Substitutions in an antibody Fv against a Bacteriovorax PPC domain protein

The target is a PPC domain-containing protein from an unclassified Bacteriovorax, possibly a single domain of it. All structures and outcomes here come from computed predictions of the interface, and no affinity has been measured.

Target sequence: MEVKQLTESQFFIRLDRGEKVNETLKKYCIDNDIKCARIHGLGALENVELGYYDYHKDIYSSRLFEKEFELLSMEGNISMMEGEPFVHLHVSLSDEEYRAFGGHMFDGEVAVTVECWIEVFDHTFIRHKGDKDKFRPISFK

Starting Fv: VH: EVQLQQSGAELVRPGASVKLSCTASGFTFTSYLIHWVKQRPEQGLEWIGRIVPGSGGTRYAPKFQDKATITADTSSNTAYLQLSSLTSEDTAVYYCTRRDRFSFRGLDYWGQGTTLTVSS VL: DIQMTQTTSSLSASLGDRVTISCRASQDISSQLNWYQQKPDGTVKLLIYYADTLQSGVPSRFSGSGSGTDYSLTISNLEQEDIATYFCQQSFTSPLTFGGGTKVEIK

Here is the predicted structure of the unmutated complex.
Amino acid sequence: MEVKQLTESQFFIRLDRGEKVNETLKKYCIDNDIKCARIHGLGALENVELGYYDYHKDIYSSRLFEKEFELLSMEGNISMMEGEPFVHLHVSLSDEEYRAFGGHMFDGEVAVTVECWIEVFDHTFIRHKGDKDKFRPISFK
Amino acid sequence: EVQLQQSGAELVRPGASVKLSCTASGFTFTSYLIHWVKQRPEQGLEWIGRIVPGSGGTRYAPKFQDKATITADTSSNTAYLQLSSLTSEDTAVYYCTRRDRFSFRGLDYWGQGTTLTVSS
Amino acid sequence: DIQMTQTTSSLSASLGDRVTISCRASQDISSQLNWYQQKPDGTVKLLIYYADTLQSGVPSRFSGSGSGTDYSLTISNLEQEDIATYFCQQSFTSPLTFGGGTKVEIK
Repeated sequence: MEVKQLTESQFFIRLDRGEKVNETLKKYCIDNDIKCARIHGLGALENVELGYYDYHKDIYSSRLFEKEFELLSMEGNISMMEGEPFVHLHVSLSDEEYRAFGGHMFDGEVAVTVECWIEVFDHTFIRHKGDKDKFRPISFK
Repeated sequence: EVQLQQSGAELVRPGASVKLSCTASGFTFTSYLIHWVKQRPEQGLEWIGRIVPGSGGTRYAPKFQDKATITADTSSNTAYLQLSSLTSEDTAVYYCTRRDRFSFRGLDYWGQGTTLTVSS
Repeated sequence: DIQMTQTTSSLSASLGDRVTISCRASQDISSQLNWYQQKPDGTVKLLIYYADTLQSGVPSRFSGSGSGTDYSLTISNLEQEDIATYFCQQSFTSPLTFGGGTKVEIK
């Protein structure tokens, strides 16, 4: 991983082949005391675990996709959950036939490169239990 | 039926290492975090750490960072707690327990405990 | 680290009594507090999570309340099977920490 500070609060991050996106970004946040941030990026991923939350049934399911995909967009934020940075990312991916799909990303391995922006705020957002057990929204209280 | 089956009691000498096991059945192993908790006879419960079985990601209480190593094998649905450089302070009951990966539900099922005795 | 304090280490009550067990956190834990029951044989069960939500299969005589730093577990109608030690536990921050426990006995 390489990082360039662009402003007081904005950084450009290049994740390198073989690194796990969520795990690497989480470690970066811990090491730099980042508790609130905006993230967006693009690149290529493999071994991606995607999730889907059915709100009405309170069922969270996941699936591992072992192939290499284009990472068309990676959007998300950093908040605090159970005393740790929570790297909350949703992704859009495409395959070799240019079919797009995506979901909540639990992690994915960098297949070629992942290039992302992070904007850090001097704030702490903490997640709490929503009206369903598996719904964990950010608290404004 | 949900089960967390822990390995049997251990009697070990100071300075040795031990590896305790916790085998899960009746639920999707990778949908839960596996936690380890220590209980000494005259002391309360102490959280050691946890593992995310799929990714292998671990977190430890600072007190246990250099004492404990938590691993998991998703092919056998088994989590492990390795304790190194054993002393009398490690004599305790060790519980494995699970937490829903997707909720704040707490430690919703506990294994039966494994008694470790460190005897000089 | 967040210190969890259960000031009452043991109590005795009669069958049918209303029993209240207190737990205090050293800082606000935003209702991320759980209650566990440990039977004399060592069996541990989750009773209440997120301060006041009853775990599936737990009798309705158990309830949780509180917010901020102060939390309580209540047994509305004490039964023989409720002889146990009760622990609170915060999950707001790492490391997870437990209260010292409150042992409940029948007079």

Numbering is sequential along each chain. Binder residues are marked VH or VL, and unmarked residues belong to the target.

The starting design lays CDR-H3 across the target's loops and neighboring strands. VH Arg99, Asp100, Arg101 and Arg105 form salt bridges with Glu82, Lys134, Glu49 and Asp133, respectively, while VH Phe102 and Phe104 pack against the surface. CDR-H2 reaches Glu84, and VL meets Gly83 and the loop from Ile126 to Asp133. This design is the first baseline, and each round is compared with the baseline of the moment.

Round 1. VL F92M replaces a CDR-L3 phenylalanine that packs against Ile126 and shares a backbone hydrogen bond with Gly83. Predicted binding is essentially unaffected, and the baseline stays. Methionine keeps both contacts, and VH Arg59 additionally touches Ile30. A backbone bond needs no particular side chain, and a flexible hydrophobe apparently covers Ile126 about as well as a ring.

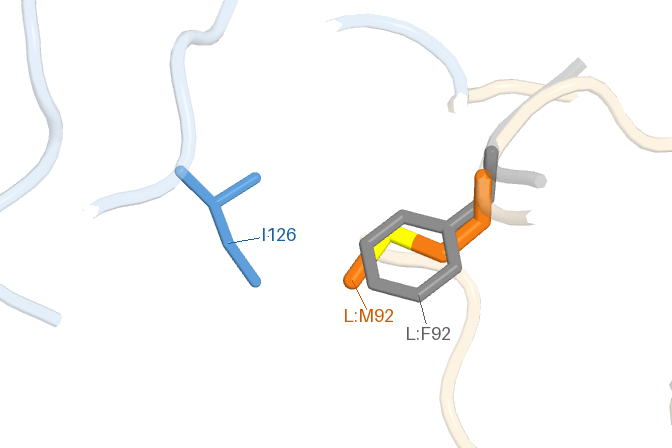
VL F92M beside Ile126, with the old side chain gray, the new one orange and target residues blue. These views use one predicted model apiece and draw its polar contacts as dashes; the description keeps to bonds found in a majority of the models.

Round 2. VH R99G removes a CDR-H3 arginine that forms a salt bridge with Glu82 but lies near the like-charged Arg136. The substitution sharply reduces predicted affinity and is dropped. The variant cannot be placed reliably on the target. Glycine offers Glu82 no side-chain partner and may also loosen the loop.

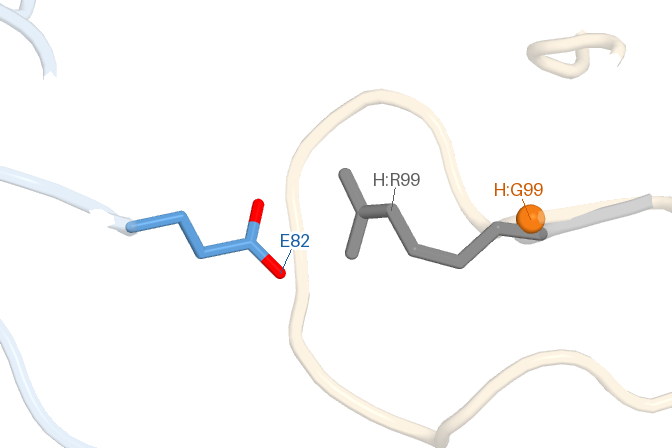
VH R99G near Glu82, with the variant laid onto the baseline's pose.

Round 3. VH F104Y adds a hydroxyl to the CDR-H3 ring lying against Met81, Glu82, Arg127, His128, Lys129 and Arg136. The variant shows a large loss in predicted affinity and is discarded. No dependable binding geometry emerges. The ring is closely surrounded, so there may be neither room nor a hydrogen-bond partner for the hydroxyl.

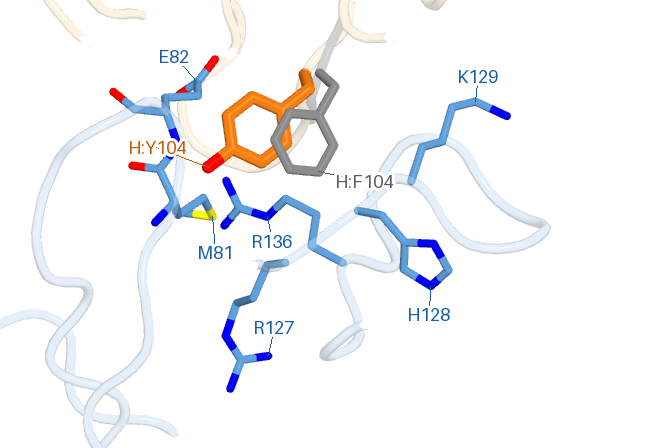
VH F104Y, overlaid on the baseline's pose, among Met81, Glu82, Arg127, His128, Lys129 and Arg136.

Round 4. VH R99H/VL S94K changes the arginine paired with Glu82 and a CDR-L3 serine that only grazes Glu82, Gly83 and Glu84. The modeled complex is stabilized, and this variant becomes the baseline. VH His99 hydrogen-bonds to Glu82. VL Lys94 bonds to the Glu82 backbone and packs against Glu84, forming a salt bridge with it. Packing of VH Arg59 on Glu84 and VH Ser103 on Lys134 is lost. Histidine may ease repulsion from Arg136 while still holding Glu82, and lysine suits the acidic patch, but neither can be credited alone.

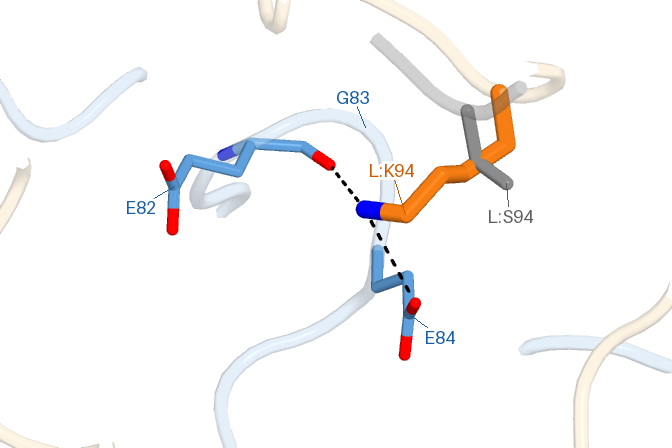
VL S94K with Glu82, Gly83 and Glu84.

Round 5. VL Y50R/F92L alters a CDR-L2 tyrosine that rests on Lys129 and hydrogen-bonds to its backbone, together with the phenylalanine at Gly83 and Ile126. Predicted binding suffers badly, so the baseline stands. The variant has no trustworthy pose. Arginine beside Lys129 could be repelled, and branched leucine could fit poorly where methionine is tolerated, but their effects cannot be separated.

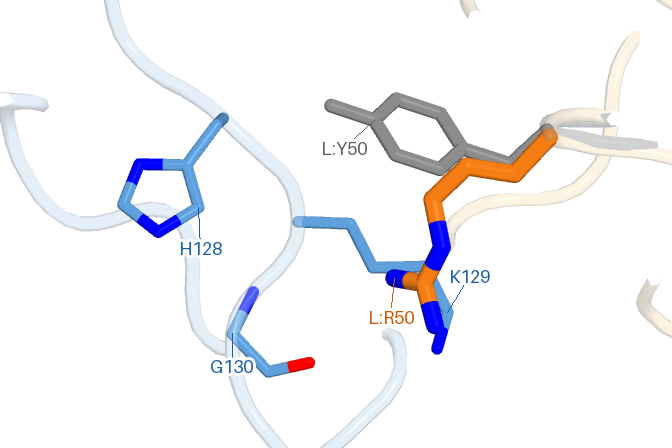
VL Y50R, placed on the baseline's pose, near His128, Lys129 and Gly130.

Round 6. VH R59L replaces a CDR-H2 arginine that forms a salt bridge with Glu84. The substitution enhances predicted affinity and joins the baseline. Leucine packs against Glu84. Since VH Arg50 and VL Lys94 already pair with that glutamate, the arginine may have been redundant, crowding positive charge where a nonpolar contact serves better.

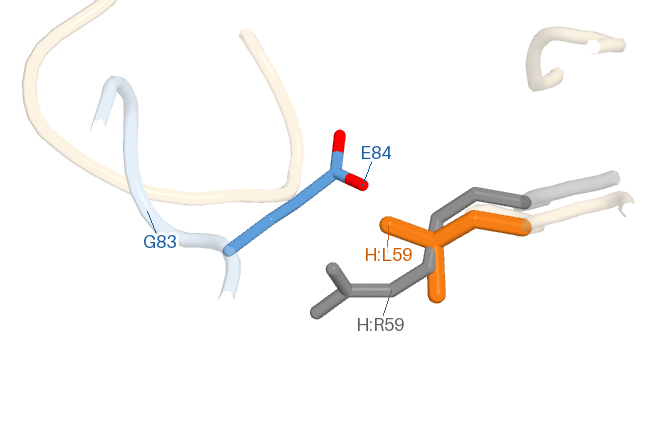
VH R59L next to Gly83 and Glu84.

Round 7. VL S30T adds a methyl group to a CDR-L1 serine with no consistent target contact. The variant shows no real change in predicted affinity and is not kept. Threonine makes no lasting contact either, which probably explains the indifference.

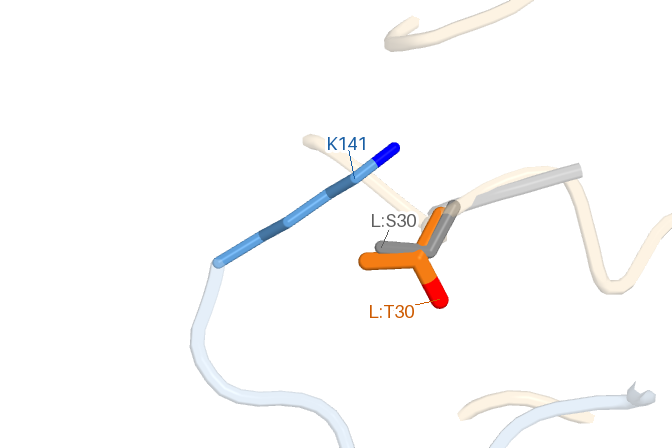
VL S30T shown with Lys141.

Round 8. VH G57E/S103T changes a CDR-H2 glycine that just brushes Glu23 and a CDR-H3 serine packed against Asp133 and Lys134. The modeled complex is strongly destabilized, and both substitutions are dropped. VH Glu57 only skims Lys26, Lys27 and Ile30, while VH Thr103 keeps Lys134 but loses Asp133. Also gone are the hydrogen bond from VH Ser55 to Glu23, the salt bridge from VH Asp100 to Lys134, and VL Lys94's packing on Gly83. Added bulk at either position may shift the loops.

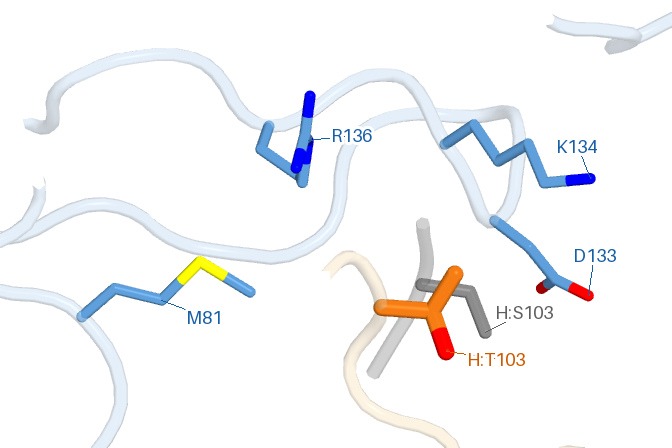
VH S103T with Met81, Asp133, Lys134 and Arg136.

Round 9. VL Y50H changes only the tyrosine that lies on Lys129 and bonds to its backbone. Predicted binding suffers greatly, and tyrosine stays. Histidine still packs against Lys129, but the hydrogen bond disappears. The reach of the tyrosine hydroxyl probably matters, which would also fit the result with arginine in round 5.

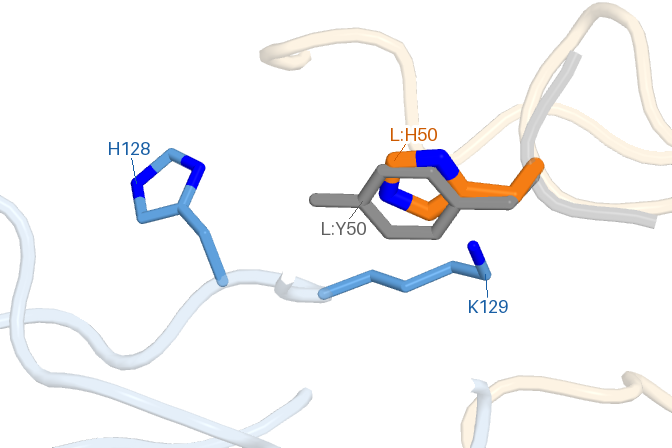
VL Y50H beside His128 and Lys129.

Round 10. VH F102D replaces a CDR-H3 ring that packs against Tyr60, Phe106 and Lys134, at a position with a backbone hydrogen bond to Arg136. The substitution greatly enhances predicted affinity and enters the baseline. Aspartate keeps the same partners, so the contacts alone do not explain the gain. Its negative charge may complement Lys134 and Arg136, although no new salt bridge appears.

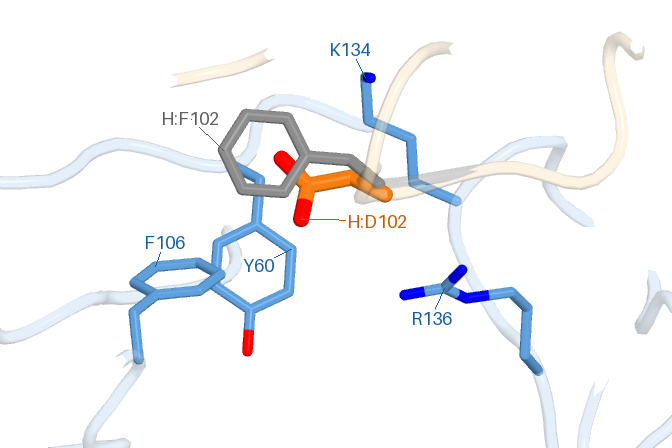
VH F102D among Tyr60, Phe106, Lys134 and Arg136.

Round 11. VH S103E/VL K94S changes the serine resting on Asp133 and reverts the lysine that engages Glu82, Gly83 and Glu84. The variant shows a large loss in predicted affinity and is set aside. Its placement on the target is uncertain. Glutamate may crowd or repel Asp133, and serine cannot form the lysine's salt bridge, so either or both could be responsible.

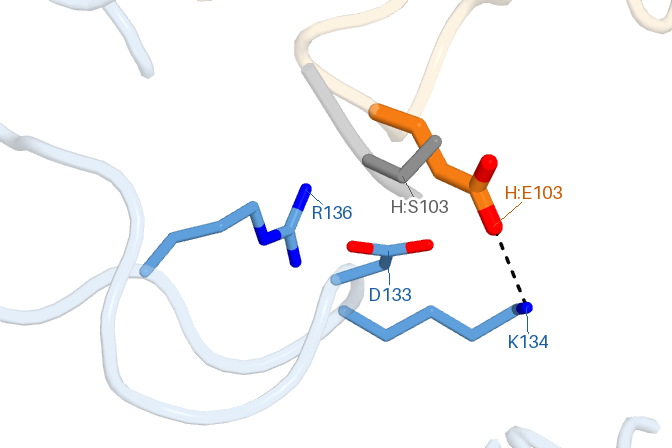
VH S103E near Asp133, Lys134 and Arg136.

Round 12. VL Y49L replaces a framework tyrosine that packs against Asp133 and hydrogen-bonds to it. The modeled complex is severely destabilized, leaving the baseline unchanged. No convincing pose is found. Leucine lacks both the ring and the hydroxyl, suggesting that this framework residue is a working part of the binding site.

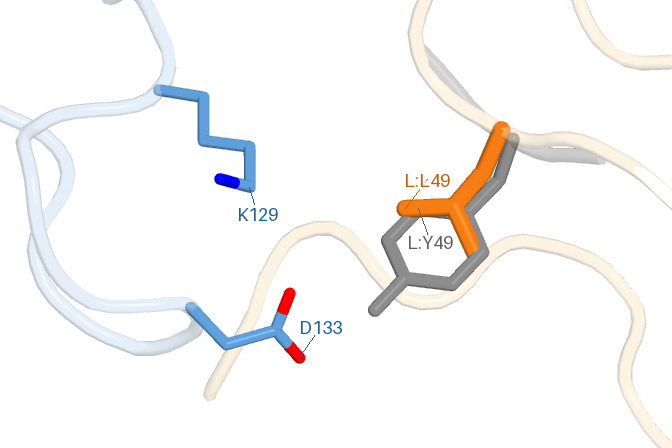
VL Y49L, superposed on the baseline's pose, with Lys129 and Asp133.

Round 13. VH R105H replaces the CDR-H3 arginine that forms a salt bridge with Asp133. Predicted binding is about the same, and arginine is retained. Histidine hardly reaches Asp133, and VH Ser103 loses its packing there too. The salt bridge seems dispensable, perhaps because VL Tyr49 still holds the aspartate.

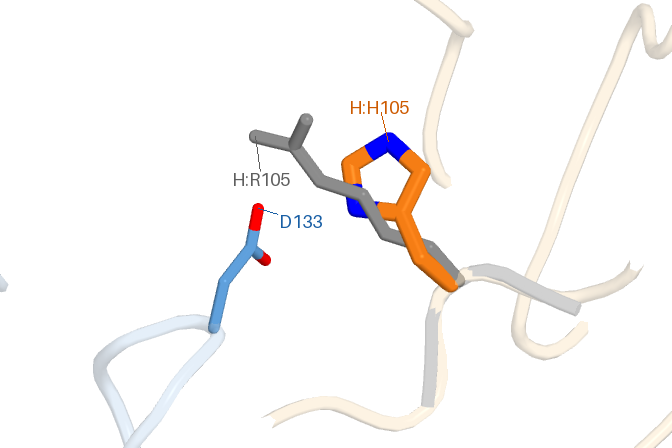
VH R105H beside Asp133.

Round 14. VH V52T changes a CDR-H2 valine in marginal contact with Glu23. The substitution is roughly neutral for predicted affinity and is not carried forward. Threonine has a similar shape and stays equally peripheral, so its hydroxyl apparently adds little.

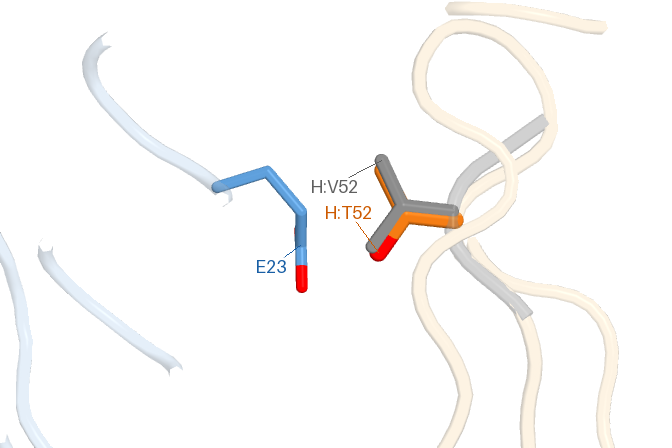
VH V52T near Glu23.

Round 15. VH R101Q/F104V changes two CDR-H3 residues. The arginine pairs with Glu49, packs against Phe106 and has a backbone hydrogen bond to Arg136, while the phenylalanine contacts Met81, Glu82, His128, Lys129 and Arg136. The variant shows a large loss in predicted affinity and is rejected. It settles into no reliable pose. Glutamine lacks the charge for Glu49, and valine probably underfills the ring's site, though the share of each is unknown.

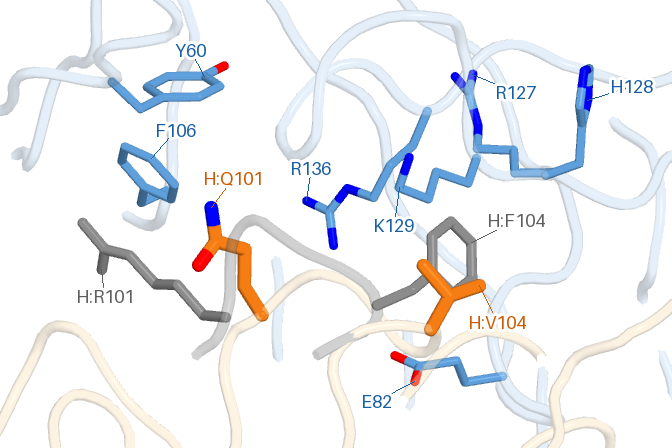
VH R101Q/F104V, laid onto the baseline's pose, with Tyr60, Glu82, Phe106, Arg127, His128, Lys129 and Arg136.

The best design overall is the baseline from round 10, carrying VH R59L/R99H/F102D and VL S94K. Its modeled interface is confident, and its predicted binding is far better than that of the starting design.

Final Fv: VH: EVQLQQSGAELVRPGASVKLSCTASGFTFTSYLIHWVKQRPEQGLEWIGRIVPGSGGTLYAPKFQDKATITADTSSNTAYLQLSSLTSEDTAVYYCTRHDRDSFRGLDYWGQGTTLTVSS VL: DIQMTQTTSSLSASLGDRVTISCRASQDISSQLNWYQQKPDGTVKLLIYYADTLQSGVPSRFSGSGSGTDYSLTISNLEQEDIATYFCQQSFTKPLTFGGGTKVEIK

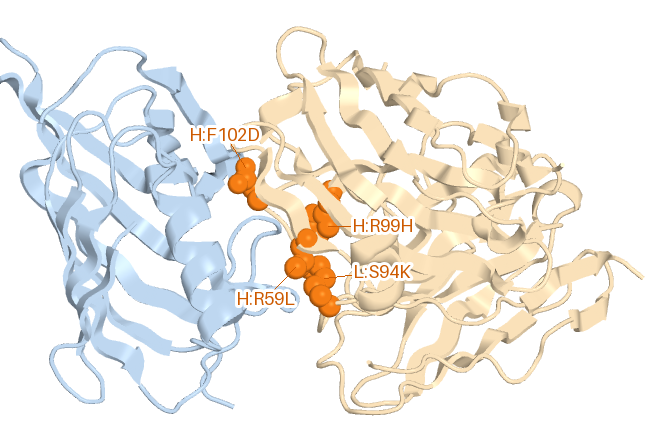
The whole final complex, with the target pale blue, the binder pale orange and side chains that differ from the start as orange spheres.

Against this target, the predictions favor a CDR-H3 with phenylalanine at VH 104, aspartate at VH 102 near Lys134 and Arg136, and a side chain at VH 99, such as histidine, that can bond to Glu82. They favor tyrosines at VL 49 and VL 50 for hydrogen bonds to Asp133 and the Lys129 backbone. At Glu84 they favor leucine at VH 59, alongside lysine at VL 94. That lysine, the arginine at VH 101 facing Glu49 and the small serine at VH 103 look worth keeping, though each position is varied only in combination. VL 30, VL 92, VH 52 and VH 105 tolerate the single substitutions tried. The predictions argue against glycine at VH 99, a hydroxyl on the VH 104 ring, and replacements for either VL tyrosine that give up its hydrogen bond.